Engineer: A tyrosine sits beside a proline on one of the target's helices, right where our binder lies. The target is a Clostridiaceae protein annotated as lactoylglutathione lyase/methylmalonyl-CoA/ethylmalonyl-CoA epimerase.

Its sequence is: MIHKRLHHIGVIMPSLEEAEAFMKQFGLEVDHKGYVAPYHAHYIFTKMNENESESPLELLIPTEGVLAQYNKGRGGIHHICYEVDDVQAACDEFVSKGYEMLEKEVSQASPTMKINFVRPKYTHGILVEFMEITEPTEDYLK

The starting 74-residue minibinder is: MSEEEEKMEEQFKKMYEEMNERIENLLKRSKDEEHRKLIKIMIKELKEAGPADVGFIKHAFAQLLDEYEDLLEQ

Predicted complex (target, then binder):
């Protein structure tokens, strides 16, 4: 394994109200938020604690589509993301062990982030993401 | 449009066609009504997204596609 850290855990929430209630219940604060139009989803990244001993959550709040049906609409843990130094190297290592990656080529998720996923069939249905941050940004420097 | 942008659009169109074929094959083969309901949602969502957003769709569908295909191979 050549990962730097567990970057985040993605969690589907059935509504914005329930996401906010969850954050209040566990003392989580917004680091940044936005909307992903192709997912029909709001997202909230939570702050790490002061000593960065926690990984943030990415709360996804889809309003329609397949993600809104996740776990029969109840939501739940959706994916885990490992930050790596080199996504292509991580992919090559997993392919050499007999795994398949979800994408044939590393995807440019943003100007500063490259990603790929392990096909869930090889990880017990868990969607595992690898992310490489190629340049520092205010939104993704953690 | 640059040559790089045209190459990207062609890759997205191929990914879209491949994804559509996978999902249509599931619809043909699946007999479970709960699965068929979600497969129909996938068809609608993929059509609305189009090739430009196929990458996001592929990530959103990954768990269901692998699960449903695996069940049909058993």
């Amino acid at each position: 394994m050549i990962h730097k850290r567990l970057h985040h855990i993605g969690v589907i929430m059935p509504s914005l109200e329930e996401a906010e209630a969850f954050m209040k219940q566990f003392g989580l604060e917004v680091d940044h938020k936005g909307y992903v139009a192709p997912y029909h989803a709001h997202y909230i990244f939570t702050k790490m604690n002061e000593n960065e001993s926690e990984s943030p959550l990415e709360l996804l709040i889809p309003t329609e589509g397949v993600l809104a049906q996740y776990n029969k609409g109840r939501g739940g843990i959706h994916h885990i993301c490992y930050e790596v130094d080199d996504v292509q190297a991580a992919c090559d290592e997993f392919v050499s062990k007999g795994y398949e990656m979800l994408e044939k080529e590393v995807s440019q998720a943003s100007p500063t982030m490259k990603i790929n996923f392990v096909r869930p069939k090889y990880t017990h249905g868990i969607l595992v993401e690898f992310m490489e941050i190629t340049e520092p940004t205010e939104d993704y420097l953690k | 449009m640059s040559e790089e942008e045209e190459k990207m659009e062609e890759q997205f169109k191929k990914m879209y066609e491949e994804m559509n074929e996978r999902i249509e094959n599931l619809l043909k083969r699946s007999k479970d009504e709960e699965h068929r309901k979600l497969i129909k949602i996938m068809i609608k969502e993929l059509k609305e997204a189009g090739p430009a957003d196929v990458g996001f769709i592929k990530h959103a569908f990954a768990q269901l596609l692998d699960e449903y295909e695996d069940l049909l191979e058993q």

Analyst: That is the target's Y39, which the binder's third helix covers while its second helix lies along the target's G65 and V66. Every structure and binding outcome here is computed, not measured.

Engineer: The first round swaps F56R and K58F. What is the expected effect on binding?

Analyst: Expected to diminish it. In the third helix, R56 keeps the target's P38 and Y39 but loses V36. F58 touches the target's F117 but gives up lysine's salt bridge to E103 and hydrogen bond to L102's backbone, probably a poor trade.

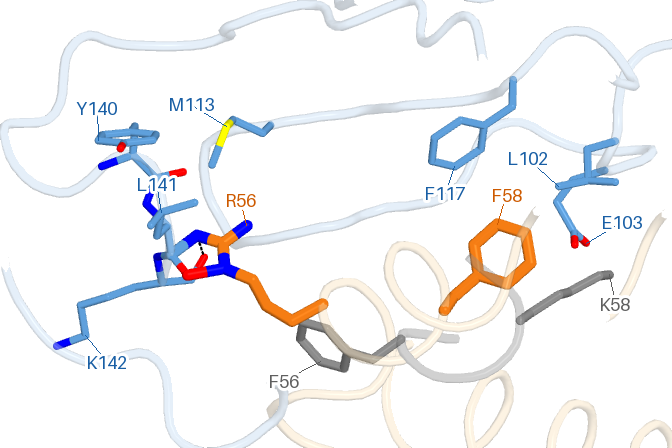
F56R and K58F near the target's L102, E103 and F117, with old side chains gray, new ones orange and target residues blue. These views use one predicted model apiece and draw its polar contacts as dashes; the description keeps to bonds found in a majority of the models.

Engineer: How do you classify E45R with D53N?

Analyst: Severely detrimental in the prediction, with no reliable placement of the binder. The second helix's E45 hydrogen-bonds to the backbone of the target's V66, and the loop's D53 touches the target's P38. Without a pose, the cause stays open.

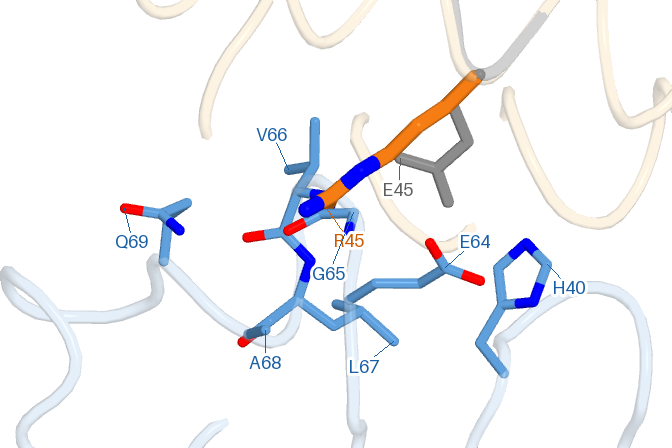
E45R laid onto the earlier pose, near the target's G65 and V66.

Engineer: What are R22I and E45D likely to do?

Analyst: Likely diminish binding. I22, in the first helix, removes a positive charge near the target's R119, and D45 keeps glutamate's contacts. But the binder shifts, perhaps to accommodate the shorter aspartate, and its Q63 loses a hydrogen bond to the target's H78.

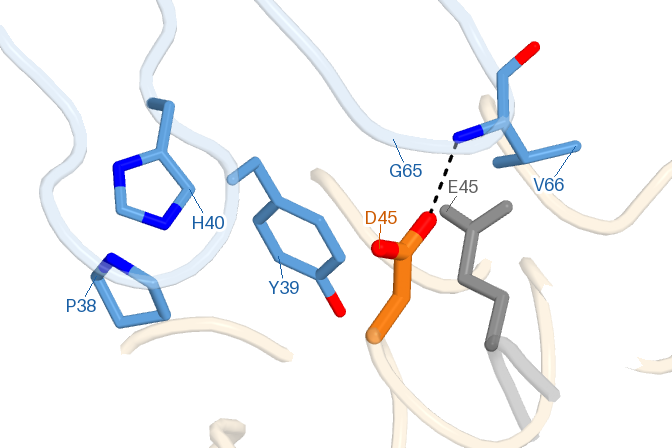
E45D beside the target's G65 and V66.

Engineer: Do Q11R and E45Q reduce the binder's hold?

Analyst: No, the predicted hold becomes firmer, and this becomes the baseline. In the first helix, R11 turns a glancing contact with the target's E105 into a salt bridge. Q45 keeps the bond to the target's V66, adds one to P38's backbone and touches H40. An amide can donate hydrogen bonds as well as accept them, which may help, though either swap could be responsible.

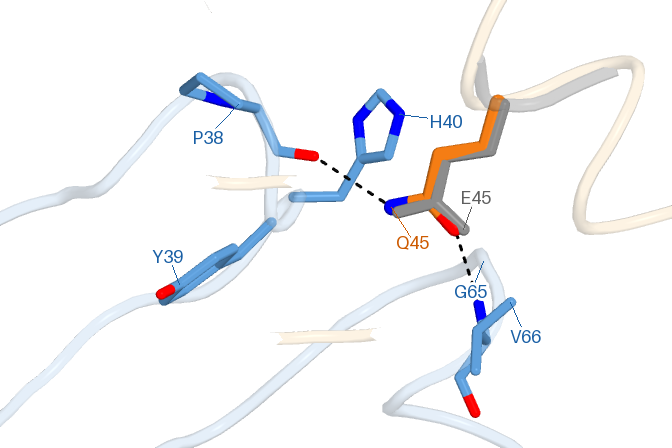
E45Q among the target's P38, H40 and V66.

Engineer: What do you expect from F56P and Q63I?

Analyst: Little expected effect, so the baseline stays. P56 still meets the target's P38 and Y39. In the third helix, I63 loses hydrogen bonds to the target's H78 and G125 but still rests against P120 and L127, suggesting those bonds are dispensable.

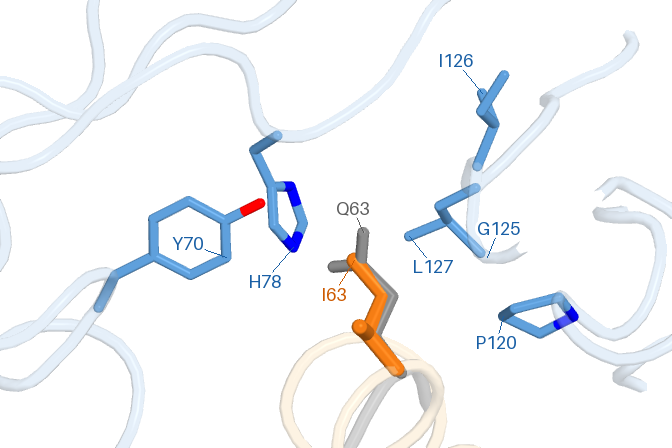
Q63I near the target's H78, P120 and L127.

Engineer: Where do A60V and F61W fall?

Analyst: Predicted neutral. In the third helix, V60 keeps the target's Y39 and L67 and adds H78, while W61 covers V66 as phenylalanine does. Hydrogen bonds lost at the binder's Q45 and Q63 may offset any gain.

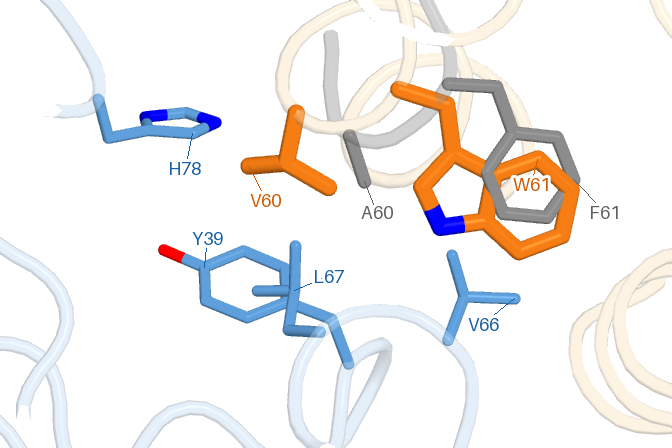
A60V and F61W against the target's Y39, V66 and L67.

Engineer: What is A60V likely to do alongside A62L?

Analyst: Likely diminish binding sharply. The binder's A62 nestles against the target's L102 and P120, but leucine keeps only L102, and V60 leaves Y39. The binder's R11 also loses its salt bridge. Since V60 is tolerated with W61, I suspect crowding at 62.

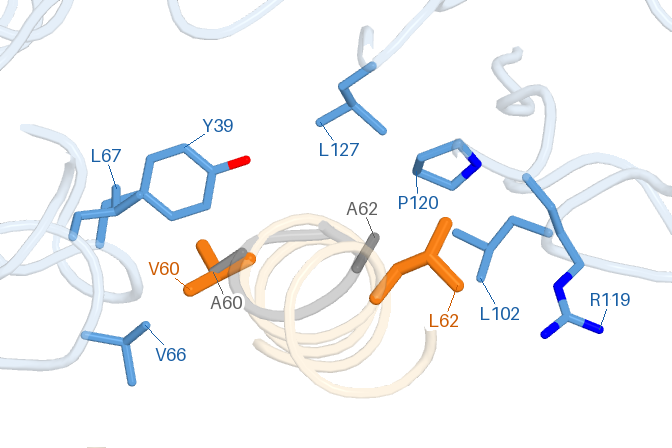
A62L and A60V near the target's Y39, L102 and P120.

Engineer: Do I57K and A62G loosen the hold?

Analyst: Yes, the predicted hold drops greatly, leaving no trustworthy pose. The binder's I57 only grazes the target's P38, so lysine's effect there is unclear. Glycine removes the methyl facing the target's L102 and P120 and may destabilize the third helix.

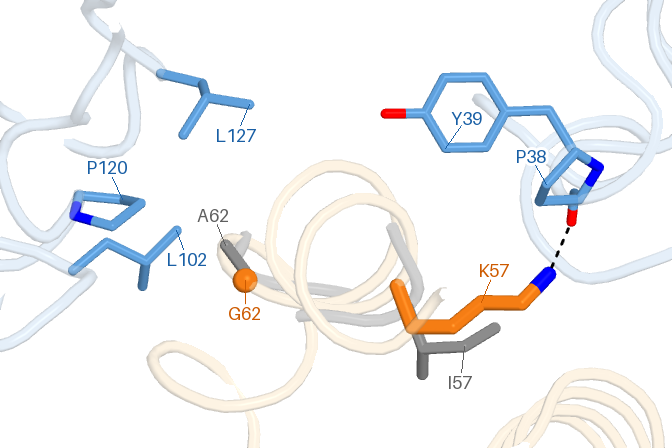
A62G and I57K with the target's P38, L102 and P120.

Engineer: What is the expected effect of L38E and K58R?

Analyst: Essentially none expected. In the second helix, E38 touches the target's Q69 as leucine does. R58 reproduces lysine's bonds to the target's L102 and E103, so either positive side chain seems to serve.

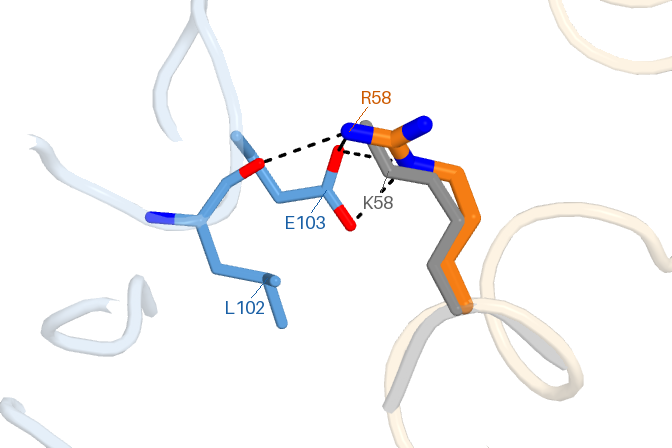
K58R beside the target's L102 and E103.

Engineer: Classify R22K with A60E.

Analyst: Strongly detrimental, as modelled. K22 makes no lasting target contact. E60 hydrogen-bonds to the backbone of the target's L67 but puts a charge among Y39, V66 and L67, a plausibly costly hydrophobic setting. The binder's Q45 also loses the target's P38 and H40.

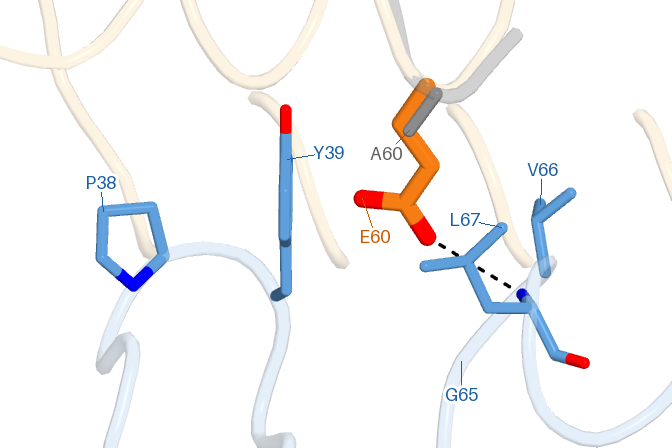
A60E among the target's Y39, V66 and L67.

Engineer: What are R11I and L38K likely to do?

Analyst: Likely weaken binding. I11 touches the target's Q108 instead of pairing with E105, and K38 only brushes the target's V66 and Q69. The pose moves, and the binder's Q45 loses its bond to the target's P38. The missing salt bridge may contribute.

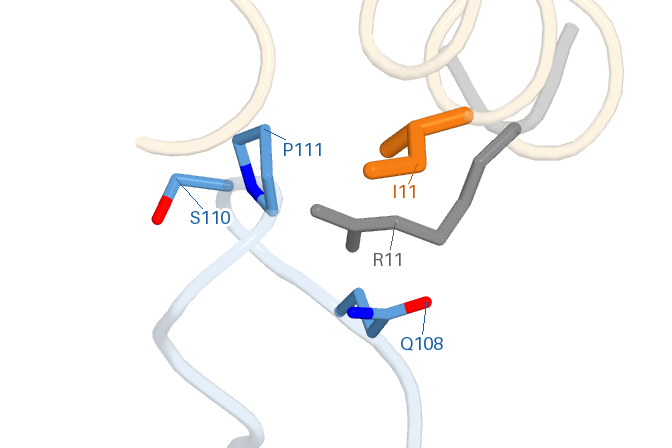
R11I near the target's Q108, with the old binder laid onto the new pose.

Engineer: Do E48Q and E69D reduce the hold?

Analyst: No, the predicted hold is about unchanged. In the second helix, Q48 preserves the hydrogen bond to the target's H40. In the third, the shorter D69 loses a salt bridge to the target's R119, apparently at little cost.

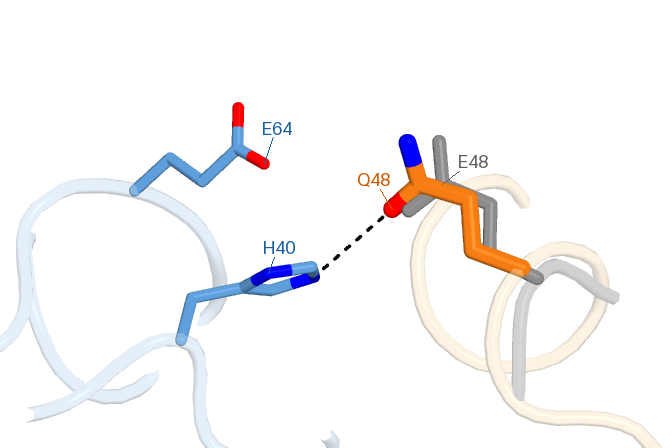
E48Q beside the target's H40 and E64.

Engineer: What do you expect of R11E and K58M?

Analyst: They are expected to diminish binding. Both remove positive charges paired with target glutamates, E105 and E103 respectively. M58 lies against the target's S107 and I115, and the binder shifts so its R22 pairs with E103, seemingly without making up the loss.

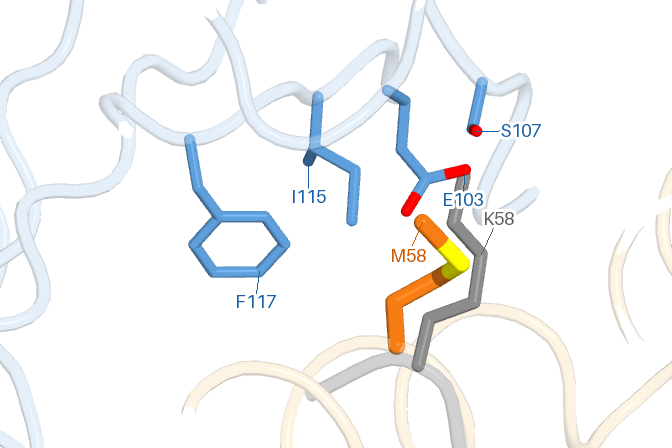
K58M near the target's E103, S107 and I115, with the old binder laid onto the new pose.

Engineer: How would you class A60K with F61L?

Analyst: Predicted to be highly detrimental, with no dependable pose. Lysine would bring a long, charged chain to the target's Y39 and L67, while leucine removes the ring over V66. Either might be the cause.

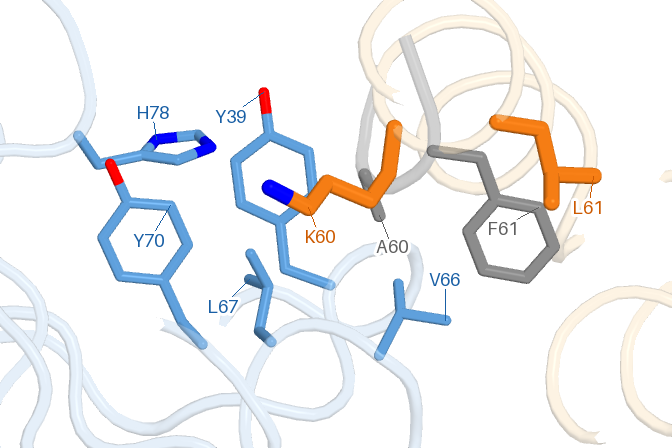
A60K and F61L near the target's Y39, V66 and L67.

Engineer: What are I41L and F56M likely to do?

Analyst: Likely enhance binding, so both enter the baseline. In the second helix, L41 keeps the target's G65 and V66 but releases Q69. M56 gives up the target's V36, keeps P38 and Y39, and adds a backbone hydrogen bond to Y39. The binder's A60 gains one to the target's H78, while its Q63 loses backbone bonds. Flexible methionine may let the helix settle, but neither swap appears alone.

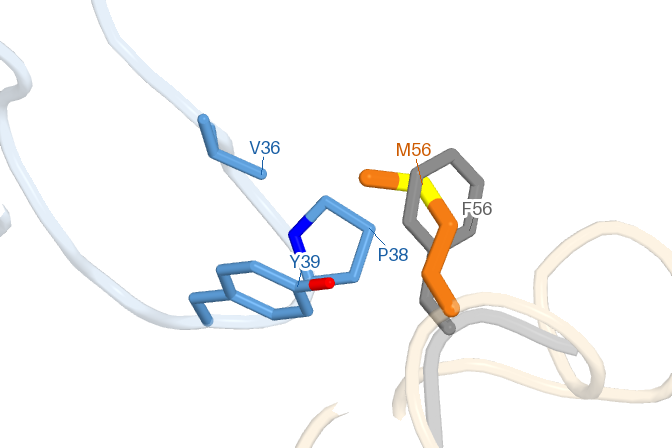
F56M beside the target's V36, P38 and Y39.

Engineer: Do M56E and H59W weaken the hold?

Analyst: Yes, the predicted hold is reduced. E56 loses the backbone bond to the target's Y39. Next along the helix, W59 reaches more target residues, including Y39, L60 and L127, but forfeits histidine's hydrogen bond to E103. Extra bulk apparently fails to compensate.

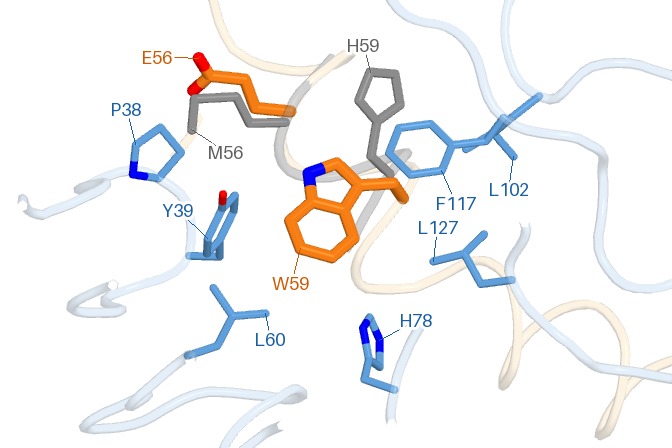
H59W and M56E with the target's Y39, L60, F117 and L127.

Engineer: What is the expected effect of M42L and D66E?

Analyst: Expected to diminish binding greatly. The second helix's L42 still touches the target's V66. The third helix's E66 loses aspartate's salt bridge to the target's R119 and bond to K121's backbone, touching only P120 as the pose shifts. Length seems to matter even with charge preserved.

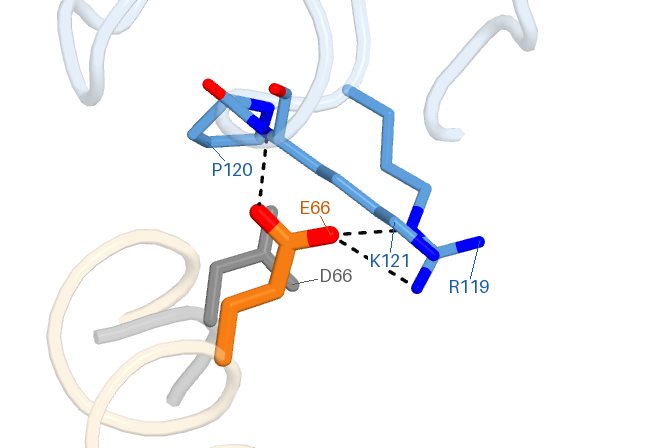
D66E beside the target's R119, P120 and K121.

Engineer: And how do M15F and F61W classify?

Analyst: Markedly detrimental in the model. In the first helix, F15 loses methionine's faint contact with the target's E103. W61 stays on the target's V66, but the binder's Q45 and E48 lose H40. W61 is tolerated in an earlier setting, and the contacts don't establish which swap hurts.

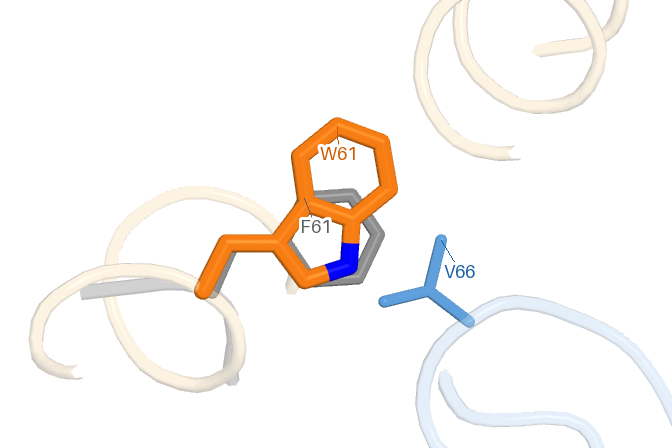
F61W against the target's V66.

Engineer: Which design comes out best overall?

Analyst: The one carrying Q11R, I41L, E45Q and F56M, predicted to bind far better than the start, with a confidently modelled interface.

Its sequence is: MSEEEEKMEERFKKMYEEMNERIENLLKRSKDEEHRKLIKLMIKQLKEAGPADVGMIKHAFAQLLDEYEDLLEQ

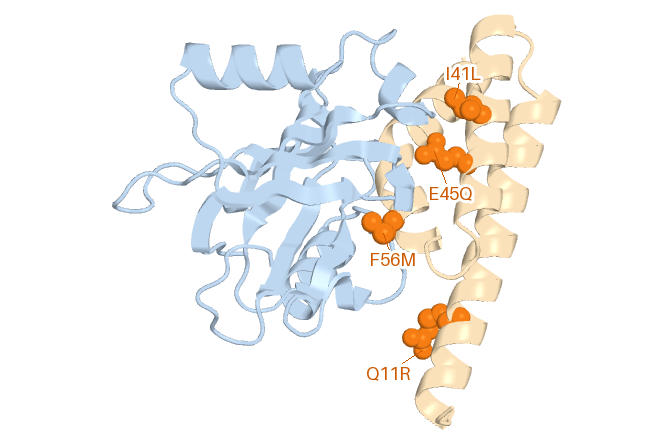
The final complex, with the target pale blue, the binder pale orange and changed side chains as orange spheres.

Engineer: So what does this target want from a binder?

Analyst: The predictions favor hydrophobic cover for the target's P38, Y39, V66 and L67, supplied by the binder's L41, M42, M56, A60 and F61. They favor a small, uncharged side chain at binder position 60 and alanine at 62, facing the target's L102 and P120.

Around these, they favor the binder's Q45 bonding to target backbone, lysine or arginine at 58 and histidine at 59 for the target's E103, and aspartate at 66 for its R119 and K121. Arginine at binder position 11 is less certain, since its salt bridge is not among the final design's contacts.

Designs fare worse in the predictions with a charge at binder position 60, leucine or glycine at 62, glutamate at 66, or a hydrophobic residue at 58. All these swaps come in pairs, so each preference remains an inference.